Engineer: What surface of the target does this nanobody cover?

Analyst: A patch of helices and loops on Planococcus dUTP diphosphatase, mixing hydrophobic, polar and charged side chains. All structures and outcomes here are computed rather than measured.

Engineer: The target sequence is: MELSALFEKQQQLEAEIERNHPVRPGENRLKKQLLALIVELAEAANDWRGFKYWSVDQEAKETLLEEYCDVLHLFLAIGLRIGKTELPEGFVMLASEDVEDCLLDIFEEVPQIEWSSYCWNFSFYRFLELGDLLGFNWEQISDAYMAKHEINWQRQEAGY

The starting binder, numbered sequentially rather than by an antibody scheme, is: DVQLVESGGGLVNPGGSLRLSCAASGRISDRTTMGWFRQAPGKEREFVVAIFWRLARFDAVSLEGRFTISRDNAKNTVYLQINSLRPEDTAVYYCASGDDPDLDDSVYEEEWDYWGQGTLVTVSS

Here is the predicted structure of the unmutated complex.
């Protein structure tokens, strides 16, 4: 897994966003990023559909990988804001049992990032585990990230 | 407070395997960071592995599939499986616990709150 390339790409995008939309005096931009992450995670869960016990259609949508990568973009953006720019070598994620617990843990821990940067580590490792549980490999995730990054970059160049 | 008791050490031929156990008598949870250090004769105690929930961090030298860690919360126990044992693995192995989830800091002894008494592993040369 080569996260350094993704952090570099995200840094470029965050710098362009800051140029177009400077942080205003008194603005808590971290809180806005955390809320955006929660919203995007909920959209990914909606694409996963596995919790919709009331529906005959509980199969994941084809757009799930794109929604997962929207969350990835925000994790990287938040990491850069709080000084997290890498995961050291030697880390191994042990198997998880299900997607629902994974999602609920991330929802619980993400708001805590405002209080402790360690909650970003926990949430992000949990999020990477979620990708494995959803059946995505790193090549799929990296390719989808790069495609979305190009779209986001073009929007910023157009004055979005 | 947490009390930690290691077991499973012993004399082993090169290429053999051992499973070390660390039983906790006190409250631990999947949010309790657990880890293993080792101290070879005449050397400083060195980091081997830490685990927080389902994320493990291994020392680079001890890695490459020879060491694995697992956790059994029902038994309040952490296991260190050591395969393909080598004479340089000879050491006293110590279990430790702490509340800090940041595995990057786990290499530092001062970040750990509770320690076991150690279990000796001897690999014949």
């Amino acid at each position: 897994m080569e996260l350094s390339a993704l952090f570099e790409k995200q840094q470029q995008l965050e710098a362009e966003i800051e140029r177009n939309h400077p942080v205003r005096p008194g603005e808590n931009r971290l809180k806005k990023q955390l809320l955006a992450l929660i919203v995007e995670l909920a959209e990914a869960a909606n694409d996963w559909r596995g919790f919709k016990y009331w529906s005959v259609d509980q199969e994941a949508k084809e757009t799930l990988l794109e929604e997962y990568c929207d969350v990835l973009h925000l994790f990287l953006a938040i990491g850069l804001r709080i000084g997290k720019t890498e995961l050291p070598e030697g880390f191994v994620m042990l198997a998880s049992e299900d997607v629902e617990d994974c999602l609920l843990d991330i929802f619980e821990e993400v708001p805590q990032i405002e209080w402790s940067s360690y909650c970003w580590n926990f949430s992000f490792y949990r999020f990477l585990e979620l990708g494995d549980l959803l059946g995505f490999n790193w090549e799929q995730i990296s390719d989808a990230y790069m495609a979305k990054h190009e779209i986001n970059w073009q929007r910023q160049e157009a004055g979005y | 407070d947490v009390q930690l008791v290691e077991s499973g050490g012993g004399l082993v031929n090169p290429g053999g395997s051992l499973r070390l156990s660390c039983a906790a008598s006190g409250r631990i949870s999947d949010r309790t960071t657990m880890g293993w250090f080792r101290q070879a004769p005449g050397k400083e105690r060195e980091f081997v592995v830490a685990i927080f929930w389902r994320l493990a961090r291994f020392d680079a030298v001890s890695l490459e599939g020879r060491f694995t860690i697992s956790r059994d919360n029902a038994k309040n126990t952490v296991y260190l499986q050591i395969n393909s044992l080598r004479p340089e693995d000879t050491a006293v192995y110590y279990c430790a616990s702490g509340d800090d989830p940041d595995l990057d800091d786990s290499v530092y002894e001062e970040e750990w709150d509770y320690w076991g008494q150690g279990t000796l592993v001897t690999v014949s040369s």

That is our first reference, the design to beat. With L55G in CDR2, is binding tightened or loosened?

Analyst: Loosened, by the look of the prediction. Neither design is placed reliably on the target, so contacts cannot say why.

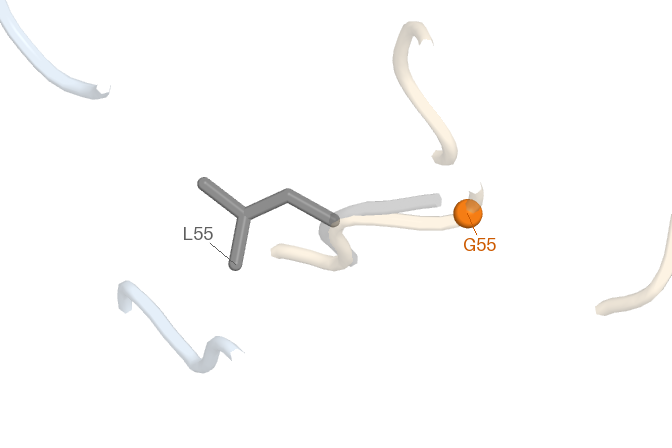
L55G, with no target residue near enough to draw; close-ups show old side chains gray, new ones orange and target residues blue. Only one of the repeated predictions is pictured each time, with dashes for its possible hydrogen bonds; the text goes by what most predictions agree on, which may be fewer bonds.

Engineer: Is F58L, also in CDR2, likely to be harmful?

Analyst: No, it is predicted to be neutral. The smaller hydrophobic side chain leaves the placement uncertain, and Phe58 stays.

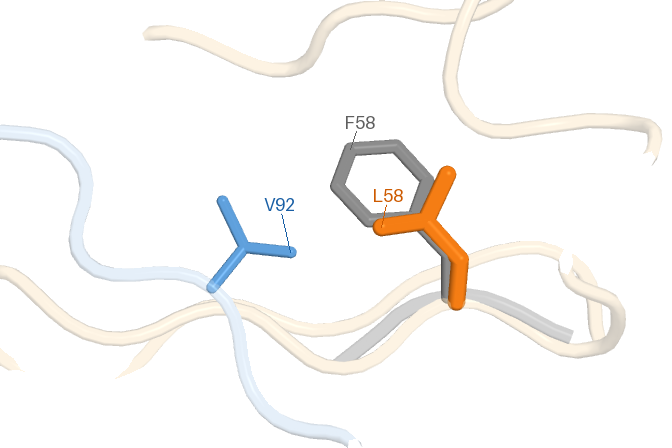
F58L beside target Val92.

Engineer: Is the CDR2 variant R54H a stronger binder?

Analyst: No, it is predicted to be weaker. Histidine is shorter and mostly uncharged, but without a dependable pose, no particular contact can be blamed.

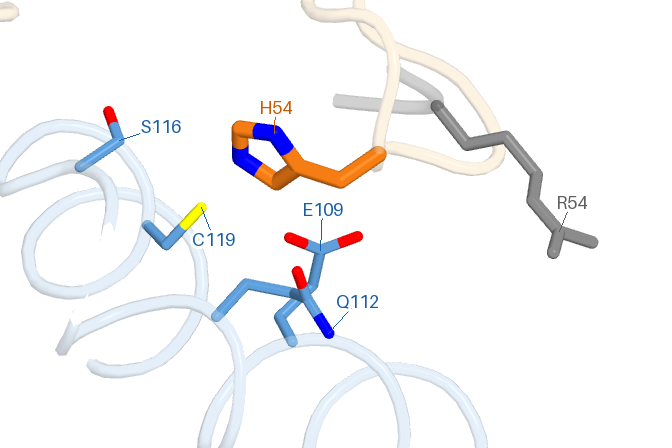
R54H with target Glu109, Gln112, Ser116 and Cys119.

Engineer: If we swap in F52Y/S106A, spanning CDR2 and CDR3, does the binder hold on any differently?

Analyst: Yes, it is modelled to hold on better, and a credible pose emerges. Tyr52 only grazes target Tyr118, and Ala106 has no consistent partner, so the contacts explain little and neither substitution earns sole credit. This becomes the reference.

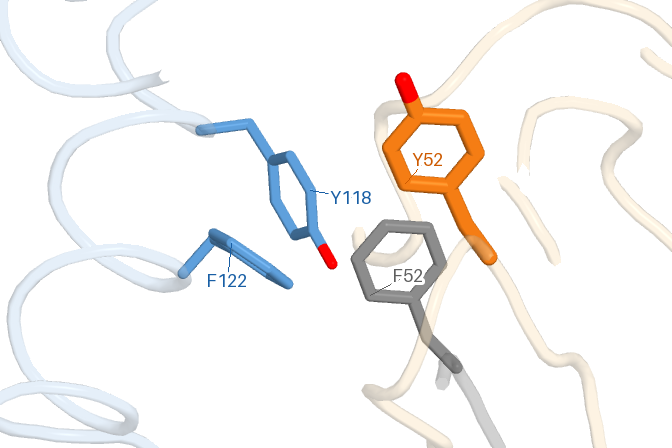
F52Y with target Tyr118 and Phe122.

Engineer: Does R57P/P101E compromise binding relative to that reference?

Analyst: Yes, severely, in the prediction. Arg57 in CDR2 rests against target Phe91, and Pro101 in CDR3 brushes target Tyr118; the variant has no reliable placement. Adding one proline and removing another may reshape both loops.

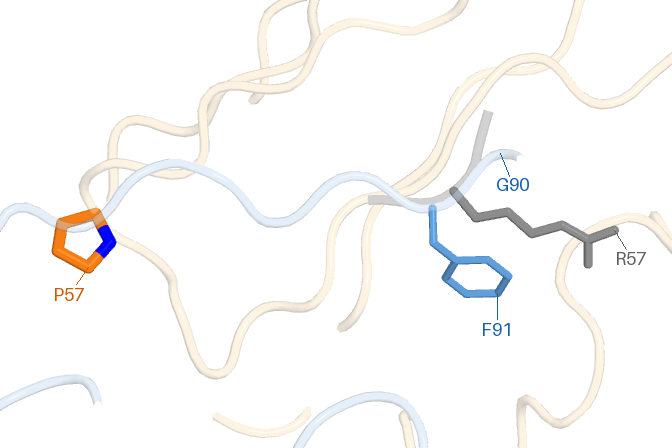
R57P with target Gly90 and Phe91.

Engineer: With R54T/D104T, is binding tightened or loosened?

Analyst: Greatly loosened, as modelled, with no clear pose left. In the reference, Arg54 forms a salt bridge with target Asp105 and a backbone hydrogen bond with target Leu94, despite lying near the target's positive Arg126. Asp104 in CDR3 skims target Lys84, Phe91 and Asn121. Losing the salt bridge plausibly matters, though the pair cannot be separated.

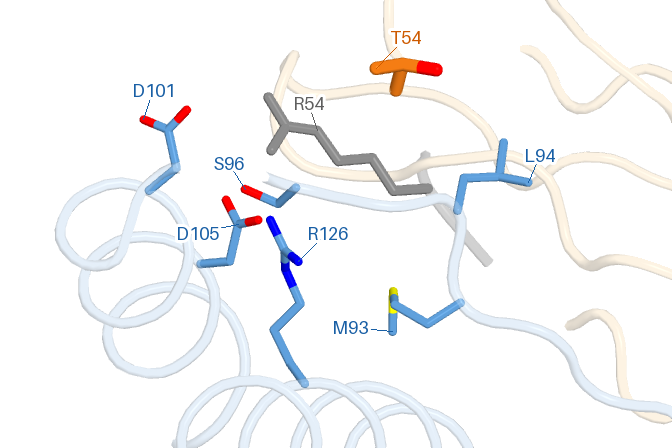
R54T with target residues including Leu94, Asp105 and Arg126.

Engineer: Is Y52N/L103G likely to be harmful?

Analyst: Yes, it is expected to be very harmful. Tyr52 lightly touches target Tyr118, and Leu103 in CDR3 packs against target Phe91. With both shrunk, the placement becomes uncertain, perhaps for lack of nonpolar surface to cover those rings.

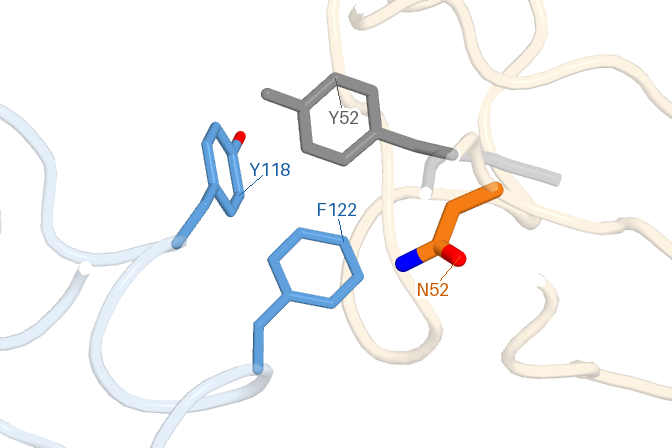
Y52N with target Tyr118 and Phe122.

Engineer: Is the F58G variant a stronger binder?

Analyst: No, it is computed to be weaker, and has no settled pose. Phe58 lies against target Val92, its backbone hydrogen-bonded to that of target Gly90. Glycine offers no side chain for packing, and its flexibility may undermine the backbone pairing.

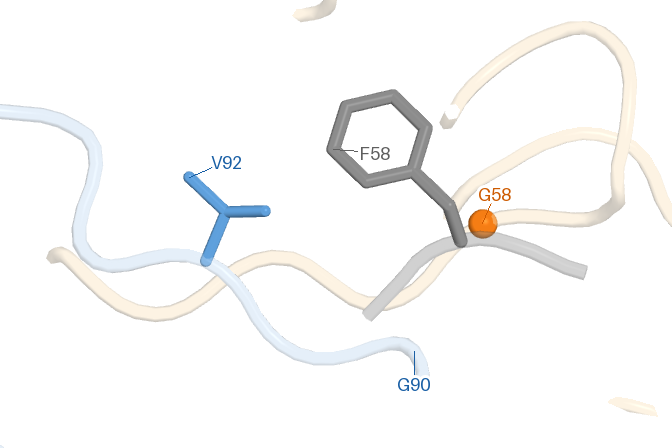
F58G with target Gly90 and Val92.

Engineer: If we swap in D102Y in CDR3, does the hold change?

Analyst: Not really; predicted binding is about the same. Asp102 sits against target Tyr118. Tyrosine keeps that contact, adds target Cys119 and Phe122, and hydrogen-bonds to target Glu109. The extra contacts bring no evident gain, so Asp102 stays.

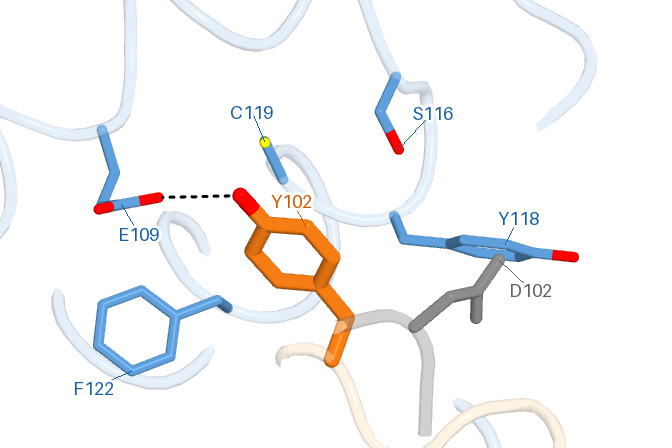
D102Y with target Glu109, Ser116, Tyr118, Cys119 and Phe122.

Engineer: Does L55N compromise binding relative to the reference?

Analyst: No, it is a large predicted improvement, and becomes the reference. Leu55 nestles among target Phe91, Met93, Tyr118, Phe122 and Tyr125, whereas Asn55 merely brushes target Leu94.

The binder repositions. Its Arg54 gains a salt bridge with target Glu108, Ala56 settles on target Phe91, and Arg57 takes over from Ala56 in backbone pairing with target Val92. The binder's Ile51 packing and Arg54 backbone bond with target Leu94 both go. Leucine may favor an inferior arrangement despite its snug fit. Simply removing it seems insufficient, since glycine does worse in the starting design.

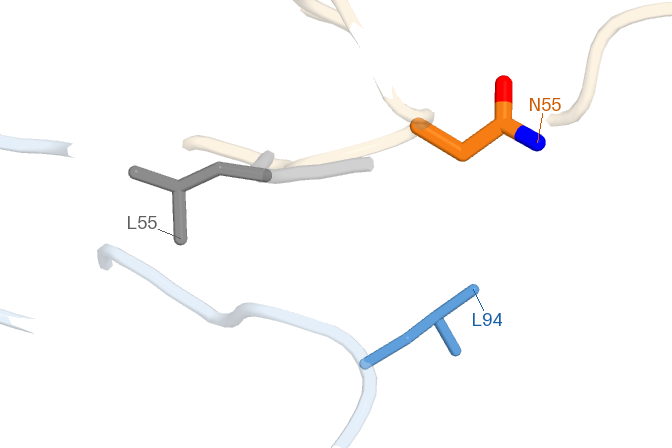
L55N beside target Leu94.

Engineer: With N55Y/D102K, is binding tightened or loosened?

Analyst: Sharply loosened, going by the prediction. Tyr55 trades the light touch on target Leu94 for packing on target Met93 and Phe122 and a hydrogen bond to the backbone of target Arg126. The pose moves, breaking the bridge from Arg54 to target Glu108. Meanwhile, the reference's Asp102 forms a salt bridge with target Lys84 and hydrogen-bonds to target Ser117; Lys102 keeps neither, possibly through charge repulsion. Either substitution could be responsible.

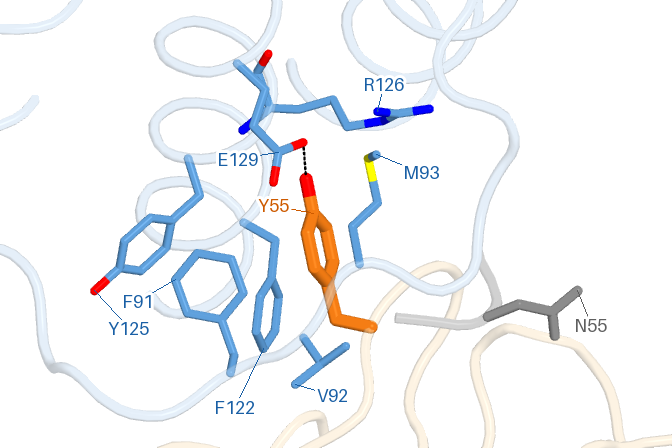
N55Y with target residues including Met93, Phe122 and Arg126.

Engineer: Is F58L likely to be harmful in the current reference?

Analyst: No, here it is predicted to be beneficial, and it is carried forward. Phe58 touches target Pro88, Gly90 and Phe91, while Leu58 keeps only Phe91. Elsewhere, binder Tyr52 gains target Phe122 as Arg54 leaves it, and binder Arg31 and Trp53 reach target Gln112, with Arg31 giving up a salt bridge to target Glu109. The smaller side chain may let the loops settle differently. Its neutrality in the starting design suggests that the benefit depends on context.

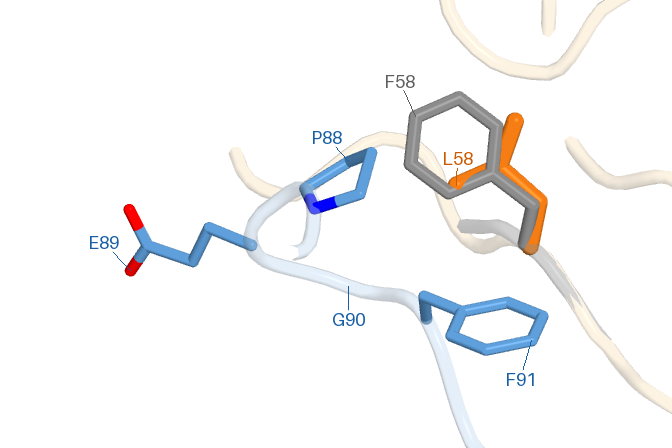
F58L with target Pro88, Glu89, Gly90 and Phe91.

Engineer: Is the CDR3 variant A106S/E111D a stronger binder?

Analyst: No, it is modelled as far weaker. Neither position contacts the target consistently, before or after. Binder Tyr52 loses target Tyr118, while Arg57 and Leu58 gain packing on target Val92 and Gly90, respectively. That hardly explains so large a drop; an indirect effect on loop shape is possible.

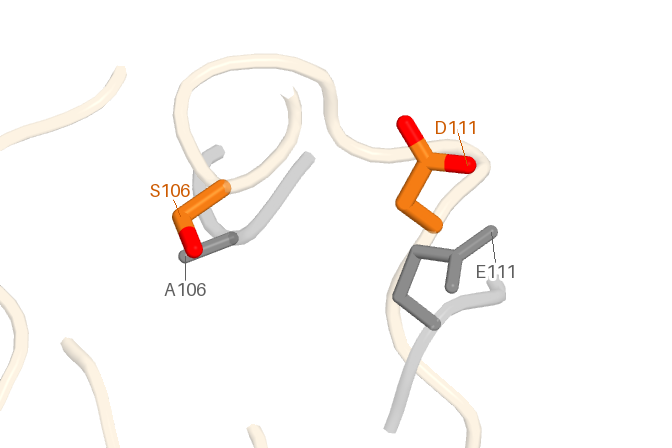
A106S/E111D, with no target residue near enough to draw.

Engineer: If we swap in N55F/D100E, does the binder hold on any differently?

Analyst: Yes, it is predicted to lose much of its hold. Asn55 now has no stable contact, whereas Phe55 lodges among target Phe91, Met93, Phe122 and Tyr125, and the binder shifts. In CDR3, Asp100 hydrogen-bonds to target Ser116 and Tyr118; the longer Glu100 loses both despite having the same charge. Neither effect is isolated, but bulk at 55 again accompanies a poorer arrangement.

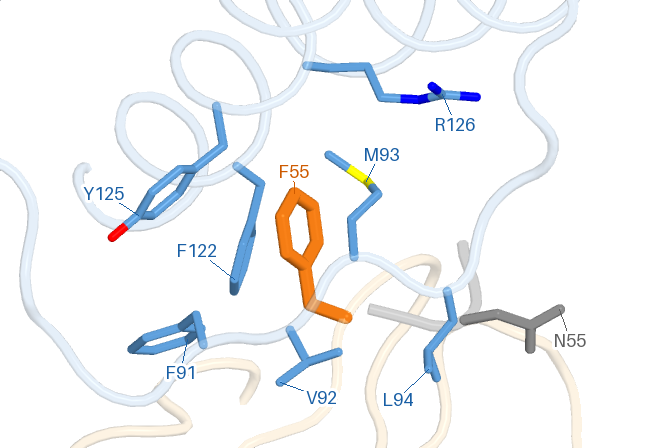
N55F with target residues including Phe91, Met93, Phe122 and Tyr125.

Engineer: Does A56L/R57Q in CDR2 compromise binding?

Analyst: Yes, heavily, according to the prediction. Ala56 fits against target Phe91, Met93 and Phe122, but Leu56 retains only Phe122. Arg57 pairs with the backbone of target Val92, while Gln57 makes only glancing contacts. The binder slides so that its Asp59 pairs with Val92 instead. Leucine may be too large for alanine's niche, though glutamine could contribute.

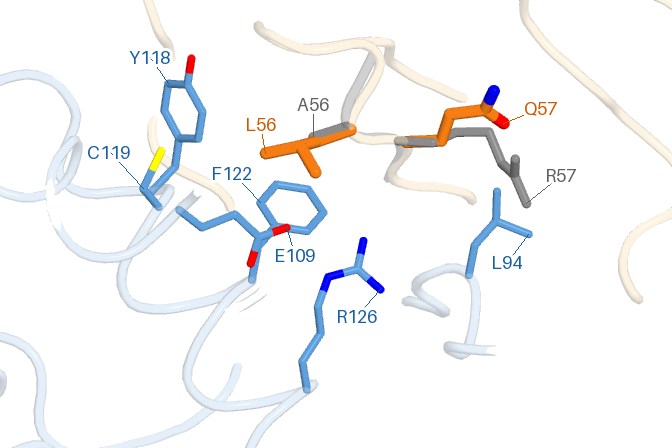
A56L/R57Q with target residues including Leu94 and Phe122.

Engineer: With Y52W, is binding tightened or loosened?

Analyst: Seemingly neither, as computed. Both rings lie against target Tyr118 and Phe122, while neighboring Trp53 exchanges target Glu108 and Glu109 for Tyr118. A larger aromatic appears tolerated, but Tyr52 stays.

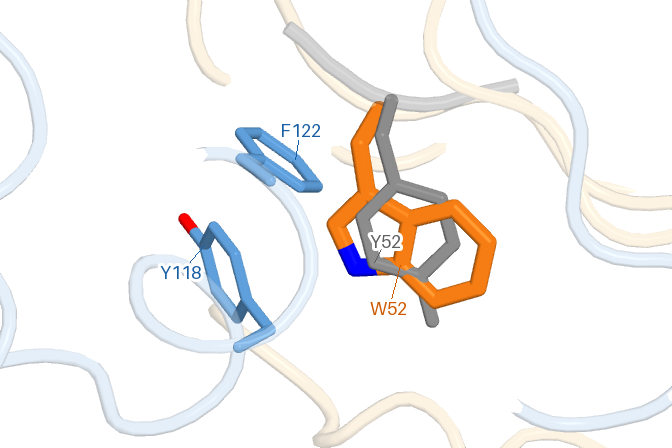
Y52W with target Tyr118 and Phe122.

Engineer: Is A56S/D102S likely to be harmful?

Analyst: Yes, the predicted harm is large, and no trustworthy pose remains. Serine adds a hydroxyl where Ala56 meets the target's hydrophobic Phe91, Met93 and Phe122, and at 102 it removes the charge that pairs with target Lys84. Either could be costly.

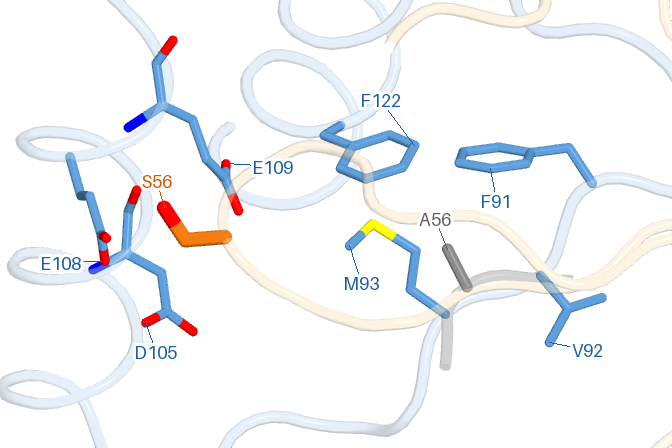
A56S with target residues including Phe91, Met93 and Phe122.

Engineer: Which design comes out best overall?

Analyst: F52Y/L55N/F58L/S106A, which has a confidently modelled interface and far better predicted binding than the start. Its sequence is: DVQLVESGGGLVNPGGSLRLSCAASGRISDRTTMGWFRQAPGKEREFVVAIYWRNARLDAVSLEGRFTISRDNAKNTVYLQINSLRPEDTAVYYCASGDDPDLDDAVYEEEWDYWGQGTLVTVSS

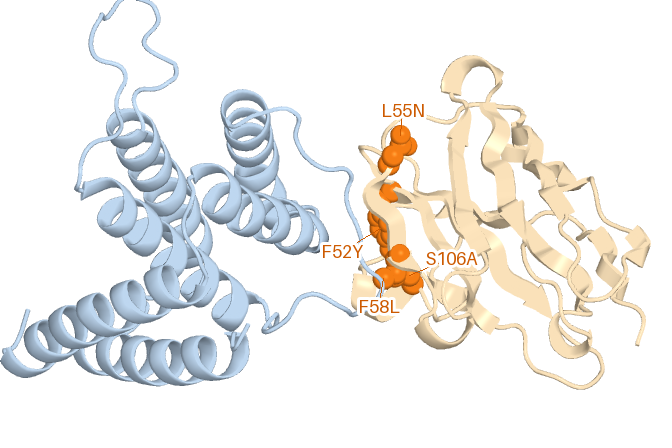
The final complex, with the target pale blue, the binder pale orange and side chains that differ from the start as orange spheres.

Engineer: What does this target want from a binder?

Analyst: The predictions favor covering the target's Phe91, Met93, Tyr118 and Phe122 with well-sized binder side chains: aromatics at 52 and 53, a small alanine at 56, and leucines at 58 and 103. The backbones of binder Arg57 and Asp59 pair with target Val92 and Gly90.

Around that core, they favor complementary polar groups: Arg54 facing the target's acidic Asp105, Glu108 and Glu109, Asp100 bonding to target Ser116 and Tyr118, and Asp102 meeting target Lys84 and Ser117. Asn55 and Ala106 belong to the favored design despite making no steady contact.

They disfavor bulky hydrophobic residues at 55 and glycine at 55 or 58. On the evidence of paired substitutions only, they also discourage a larger or polar residue at 56, proline at 57, and disturbing the aspartates at 100 and 102 in this pose. Extra contacts at one position seem to count for less than how the whole binder sits.